A glutamate projecting from a helix marked the binding site on the target, the single-stranded DNA-binding protein from Propionibacteriales. Beside that helix ran a strand whose backbone was open to pairing with the binder, a 63-residue miniprotein. Every effect described here rests on a computed assessment of a predicted interface, and neither the structures nor the outcomes were measured.

Target sequence: MLQTTVTFEGNIAADIDVAVTPSGKQVVRFPVLVNRRRRDPDTGEWTDDEPTRHSCTAFGSLGEHIAGSLGKGDRVLIVGNLVTDSWADKNTGEMRTAQRVLIDAAGPSLRWATASMRKMQRTTGAVAETE

Starting binder sequence: SIIRLVMAVLAGAARATALEDGDTLEVVNERRTGRGRYEVIVRRIDAAGRVLSEHRLRVRRLQ

Modelled complex:
């Protein structure tokens, strides 16, 4: 099966949204803006294009770690799959579509910041483990 | 987990939880913004007590 894989760097543009189901599962959502500047090849002038906005979604432990680690204004690197959702408008019945990025991996960007990583601690439980 | 902490805070049962990596997550503010909707501020604190980060989450409880 082919997927539309996307990779981008941008800034989290709003507070991260966490939706929790009655069963306790969560869906983590946030917009990421990717600024684009291009140089006019004729004049050499730089222009700012409208940012590309990605509506990102993360599930499971990845979503949990994102919600506990990052916030609005943070710069991130994202790897995910671009998908299209469609539904009928509740009021008009018209078909509506929206694109989303289902995140496979994410991390803080170090372009303008430093970061310290904290691993989840695991205990092997092997007291007799020797060299 | 941040999600379990947030839900416990909304239930009045906790304000912080220890993480497996030695850090602590703490909810330092919680505000209801509508039916089933909340804003919380989450602070991450290392083992030495230093605040590493702070950010806001919007939380929705789905029905």
């Amino acid at each position: 099966m082919l997927q539309t894989t996307v990779t981008f760097e941008g800034n989290i543009a709003a507070d991260i949204d966490v939706a929790v189901t009655p069963s306790g599962k969560q869906v983590v959502r946030f917009p990421v803006l990717v600024n684009r500047r291009r140089r006019d090849p004729d004049t050499g002038e730089w222009t700012d294009d409208e940012p590309t906005r990605h509506s990102c979604t993360a599930f499971g432990s990845l979503g949990e770690h994102i919600a506990g680690s990052l916030g609005k204004g943070d710069r991130v690197l994202i790897v995910g799959n671009l998908v299209t959702d469609s539904w009928a408008d509740k009021n008009t019945g018209e078909m509506r579509t929206a694109q989303r990025v289902l995140i496979d991996a994410a991390g803080p960007s170090l372009r303008w910041a430093t970061a310290s990583m904290r691993k989840m601690q695991r205990t092997t439980g092997a007291v007799a483990e020797t060299e | 987990s941040i999600i379990r902490l947030v839900m416990a805070v909304l239930a009045g049962a906790a304000r912080a939880t220890a993480l497996e990596d030695g850090d602590t997550l703490e909810v330092v503010n919680e505000r209801r913004t509508g039916r089933g909707r909340y804003e919380v501020i989450v602070r991450r604190i290392d083992a030495a007590g230093r605040v590493l980060s702070e950010h806001r989450l919007r939380v929705r409880r789905l029905q």

In the starting model, that glutamate, target E64, met binder S1, I2 and I3 at the beginning of the first helix. Binder R58, R60 and L62, along and just beyond the fourth strand, formed backbone hydrogen bonds with target I16, V18 and V20. Each variant was compared with the baseline, the best design up to that point, which at first was the starting binder.

## Position 57

The mutation L to I at position 57 ranked worse. In the binder's fourth strand, leucine had rested against target I16, V18 and A67, whereas isoleucine only grazed them. The two side chains are equal in size, but isoleucine branches closer to the backbone, which probably made it a poorer fit for this hydrophobic patch.

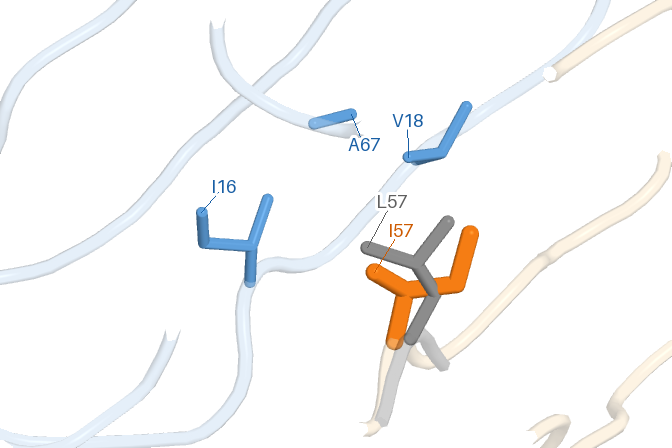
L to I at position 57 beside target I16, V18 and A67, with the old side chain in gray, the new one in orange and target residues in blue. Each close-up shows one of several predicted models, with close polar atoms joined by dashes; some don't hold up in repeat predictions, and the text doesn't count them.

## Position 20

Changing E to P at position 20 was predicted to stabilize the complex, and this variant became the baseline. The loop glutamate had lain against target Q121, which proline scarcely reached. Elsewhere, binder R44 met target R118, and binder H55 exchanged its hydrogen bonds to the backbone of target A67 and L70 for one to G68. Proline's own contacts did not explain the gain, although it may have restricted the loop to a useful shape.

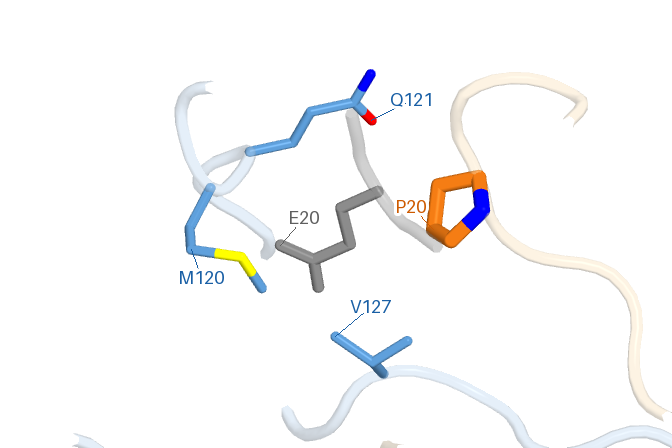
E to P at position 20, with target M120, Q121 and V127.

## Position 56

With R to M at position 56, the design ranked worse. Both side chains lay against target D15 from the fourth strand, but only arginine could complement its negative charge. A salt bridge had joined the pair in the starting model, though not in this baseline, so weaker electrostatic attraction was a plausible cause.

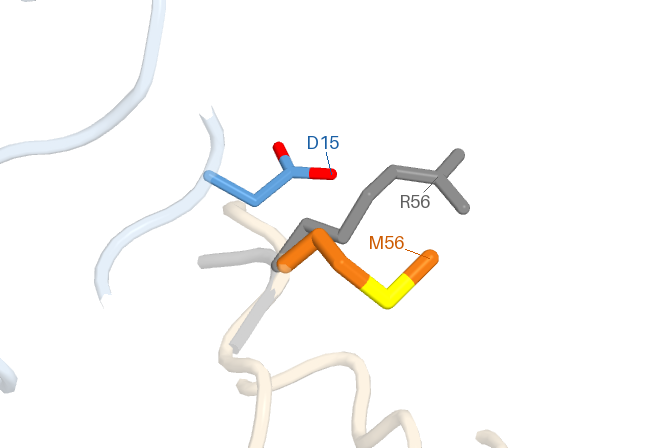
R to M at position 56, next to target D15.

## Positions 2, 4 and 62

A variant combining I to T at position 2, R to Y at position 4 and L to H at position 62 ranked far worse. In the binder's helix, T2 hydrogen-bonded to target E64, and Y4 reached target V20, G24 and Q26. Near the binder's end, L62 had covered target A19, V20 and T21, but histidine touched P22 instead. Binder positions 60 and 62 both lost their backbone bonds to target V20. This fraying of the strand pairing may have outweighed the new helix contacts, though no mutation was isolated.

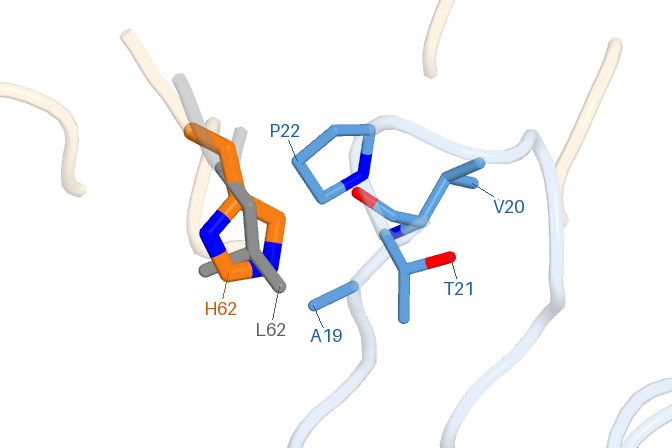
L to H at position 62, with target A19, V20, T21 and P22.

## Positions 3, 19 and 21

Together, I to V at position 3, L to R at position 19 and D to N at position 21 ranked better, and all three joined P20 in the baseline. The smaller V3 kept target Q26 and E64 but gave up V18, while loop residues R19 and N21 only brushed the target. The binder shifted, bringing its M7 against target G24 and its L10 against target V20. A better-seated helix could account for the gain, but the credit could not be divided among the mutations.

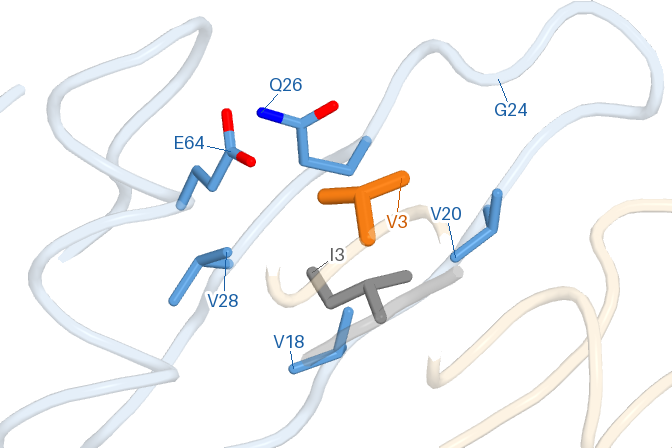
I to V at position 3, among target V18, V20, G24, Q26, V28 and E64.

## Positions 2, 23 and 42

The combination of I to L at position 2, D to E at position 23 and V to L at position 42 was predicted to destabilize the complex. Loop residue E23 preserved the salt bridge to target R118, but neither L2 in the helix nor L42 in the third strand maintained contact with target G68. The binder moved, and its M7 and L10 lost their recently gained contacts, suggesting a less favorable placement of the helix.

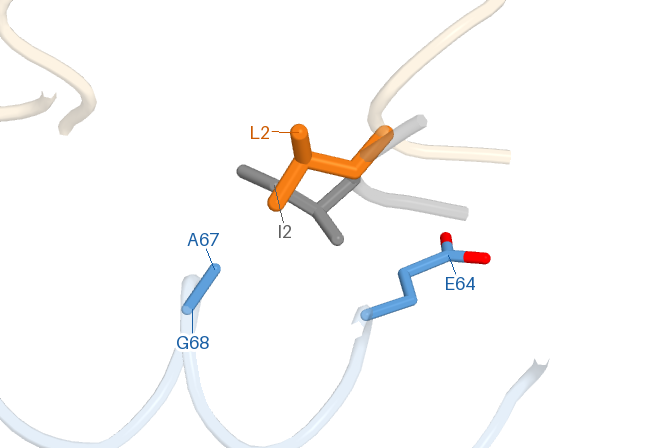
I to L at position 2, facing target E64, A67 and G68.

## Position 55

The single mutation H to Q at position 55 ranked far worse. From the fourth strand, histidine had hydrogen-bonded to the backbone of target A67 and L70 and nestled against G68 through G71, where the target helix ends. Glutamine retained only the contact with G68. Although it can also donate hydrogen bonds, its flexible chain apparently could not replace the compact ring at this helix end.

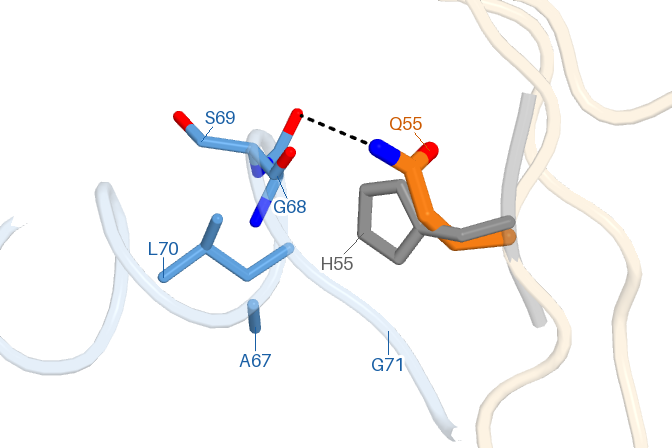
H to Q at position 55, with target residues A67 through G71.

## Position 60

Substituting R to L at position 60 was predicted to destabilize the complex greatly. Leucine preserved this strand position's backbone bonds to target V18 and V20 and its contact with A19, but the salt bridge to target D17 disappeared and the binder shifted. The charge pair evidently mattered more than any relief from removing a positive charge near target R29.

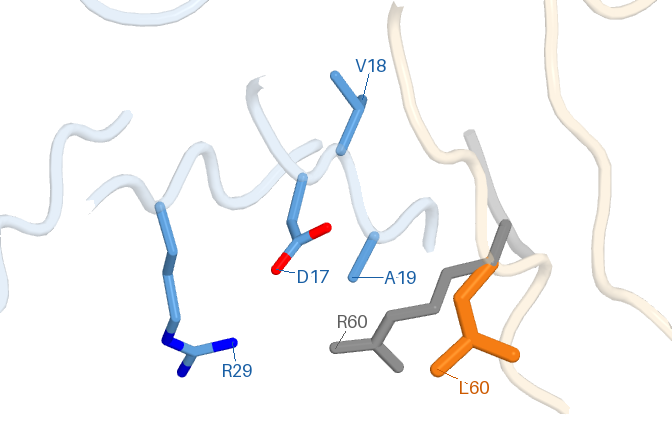
R to L at position 60, near target D17, V18, A19 and R29.

## Positions 6, 20 and 58

The variant carrying V to Y at position 6, P to Y at position 20 and R to M at position 58 ranked worse. Both tyrosines added contacts, Y6 from the helix to target V18, V20 and Q26, and Y20 from the loop to target M120 and T123. M58 kept the strand pairing but lacked arginine's hydrogen bond to the backbone of target D15, and binder L57 parted from target V18. These losses, or the removal of proline, may have outweighed the added aromatic surface.

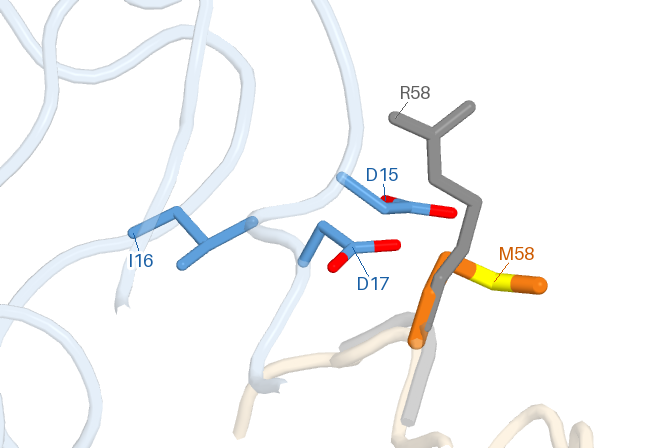
R to M at position 58, alongside target D15, I16 and D17.

## Position 4

A charge reversal, R to E at position 4, ranked far worse. The helix arginine had only skimmed target A126, and glutamate found no stable partner, so direct contacts hardly explained so large an effect. Binder V3, M7 and L10 did lose contacts with target E64, G24 and V20, respectively. A negative charge may have unsettled the helix at a site already rich in acidic residues.

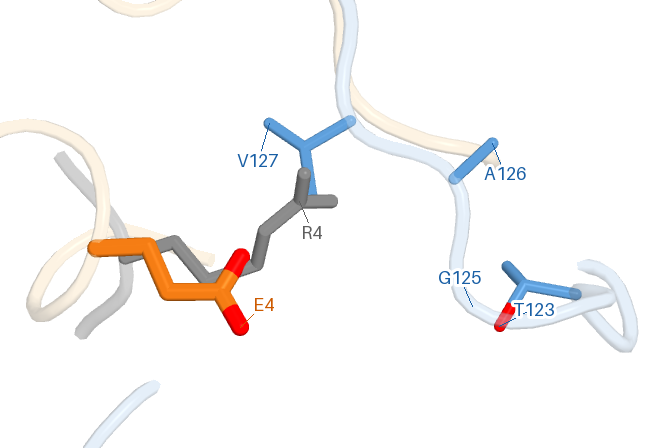
R to E at position 4, with target T123, G125, A126 and V127.

## Position 42

A large predicted destabilization followed V to A at position 42. Valine, in the third strand, had made only glancing contact with target G68. With alanine that contact went, the binder shifted, and its H55 lost the hydrogen bonds to target A67 and L70. Valine therefore seemed to act indirectly, supporting the arrangement that held histidine against the target helix.

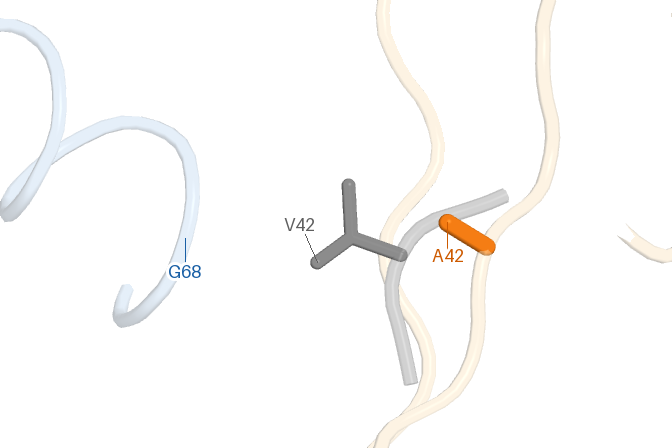
V to A at position 42, opposite target G68.

## Positions 10, 12 and 57

Introducing L to F at position 10, G to H at position 12 and L to F at position 57 gave a variant that ranked far worse. In the baseline, helix residue L10 had touched target V20, loop residue G12 had grazed target T130, and L57 had occupied the patch of target I16, V18 and A67. The variant could not be placed reliably on the target, so its contacts were unknown. All three mutations added bulk, making crowding a possible but unconfirmed cause.

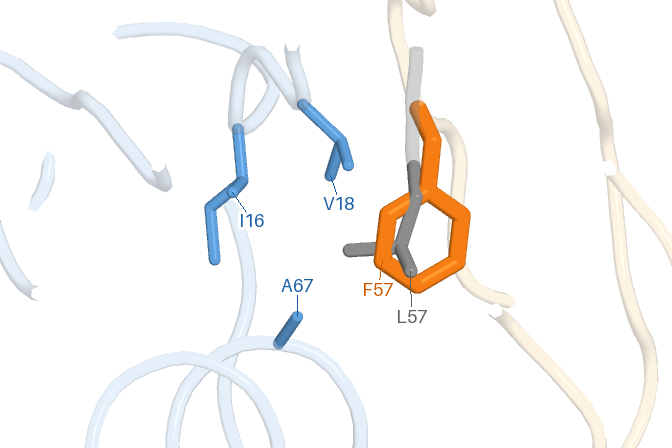
L to F at position 57, with target I16, V18 and A67.

## Positions 10, 44 and 61

The set of L to F at position 10, R to H at position 44 and R to P at position 61 was predicted to destabilize the complex severely. F10 lost leucine's contact with target V20, and H44, in the third strand, lacked arginine's hydrogen bond to the backbone of target G68. P61 remained marginal to the interface, though proline generally suits strands poorly. The binder shifted, and any of the three could have contributed.

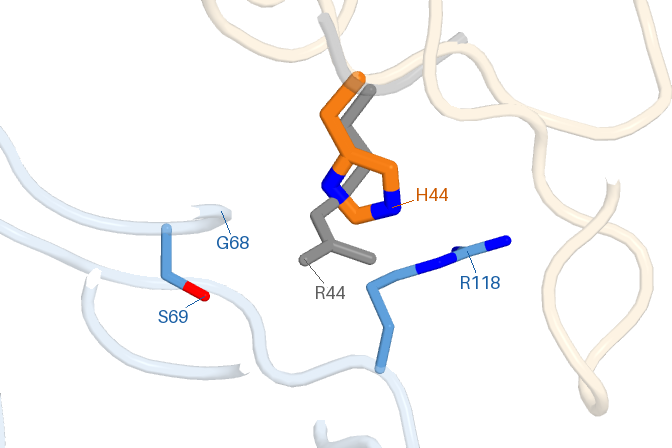
R to H at position 44, near target G68, S69 and R118.

## Positions 20, 30 and 61

The ranking was essentially unchanged by P to E at position 20, E to R at position 30 and R to Q at position 61, so the baseline was retained. E20 reached target M120, R30 in the second strand stayed clear of the target, and Q61 lightly touched target V20 and P22. Binder R19 gained a backbone bond to target T124, while binder R44 lost its bond to target G68. Gains and losses may have cancelled, and proline at position 20 appeared dispensable in this combination.

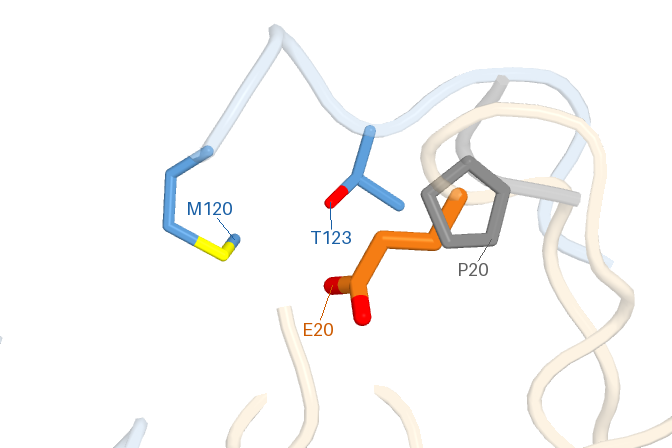
P to E at position 20, beside target M120 and T123.

## Position 2

On its own, I to V at position 2 ranked about level with the baseline and was not carried forward. Valine reproduced isoleucine's backbone hydrogen bond to target E64 and its contacts with E64, A67 and G68. The extra carbon of isoleucine thus appeared to add little at the start of the helix.

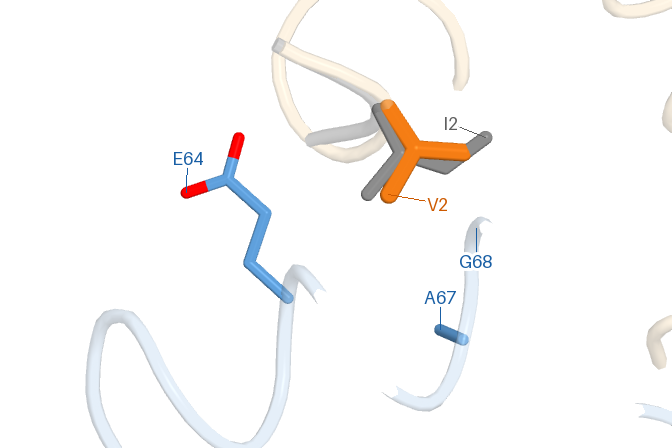
I to V at position 2, against target E64, A67 and G68.

## Position 21

The design ranked worse after N to Y at position 21. Asparagine had lain at the fringe of target R118 and Q121, whereas tyrosine settled against target R122. Meanwhile, binder I2 lost target A67 and binder L10 lost target V20. The new loop contact may have come at the expense of the helix's fit.

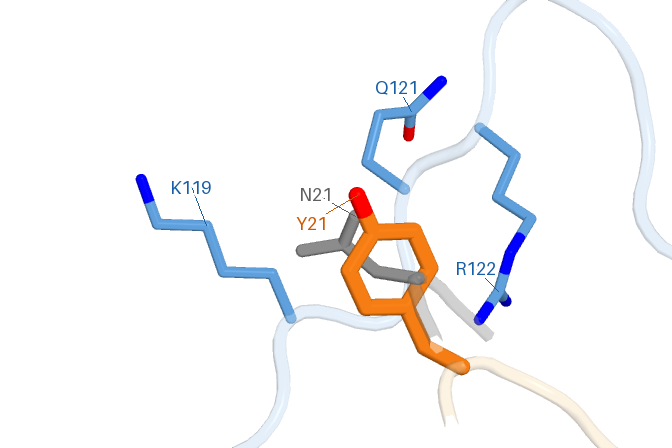
N to Y at position 21, with target K119, Q121 and R122.

## Position 60 revisited

Shortening the side chain, R to A at position 60, ranked far worse. The backbone bonds to target V18 and V20 survived, but the salt bridge to D17 and the contact with A19 did not, and the binder moved. Since leucine had kept A19 and also ranked far worse, the missing positive charge was the likeliest shared cause.

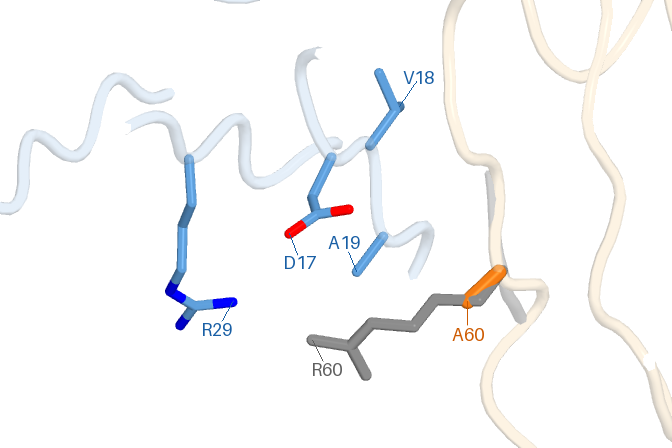
R to A at position 60, with target D17, V18, A19 and R29.

## The final design and the target's preferences

The best design overall carried I to V at position 3, L to R at position 19, E to P at position 20 and D to N at position 21. It ranked far better than the starting binder, and its interface was predicted with confidence.

Final binder sequence: SIVRLVMAVLAGAARATARPNGDTLEVVNERRTGRGRYEVIVRRIDAAGRVLSEHRLRVRRLQ

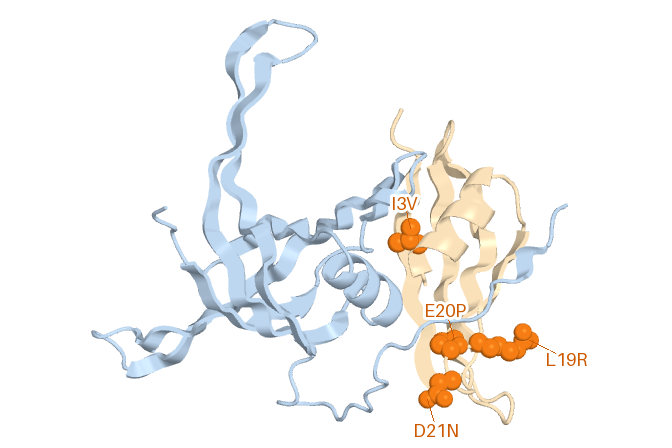
The whole final complex, with the target in pale blue, the binder in pale orange and the side chains that differ from the start as orange spheres.

The predictions favored a binder that paired its backbone with target I16, V18 and V20 through positions 58, 60 and 62, and backed that pairing with matching side chains. Single mutations supported histidine at 55 for the end of the target helix, arginine at 56 near target D15, leucine at 57 for the hydrophobic patch, and arginine at 60 for the salt bridge with target D17. Binder R4 and V42 also mattered greatly, despite their slight direct contact.

Along the binder's helix, the favored design used moderately sized hydrophobic residues: isoleucine or valine at 2, valine at 3, methionine at 7 and leucine at 10. Its first strand paired with target V127 and E129, and binder R15 and D23 formed salt bridges with target E129 and R118, respectively, although no variant isolated those interactions.

The changes to avoid, by these predictions, were removing the positive charge at 56 or 60, reversing it at 4, trading the histidine ring at 55 for an amide, shrinking the side chain at 42 and branching the one at 57 nearer the backbone. Every variant that introduced tyrosine or phenylalanine also ranked worse, mostly in combination with other mutations, even when the ring found new contacts.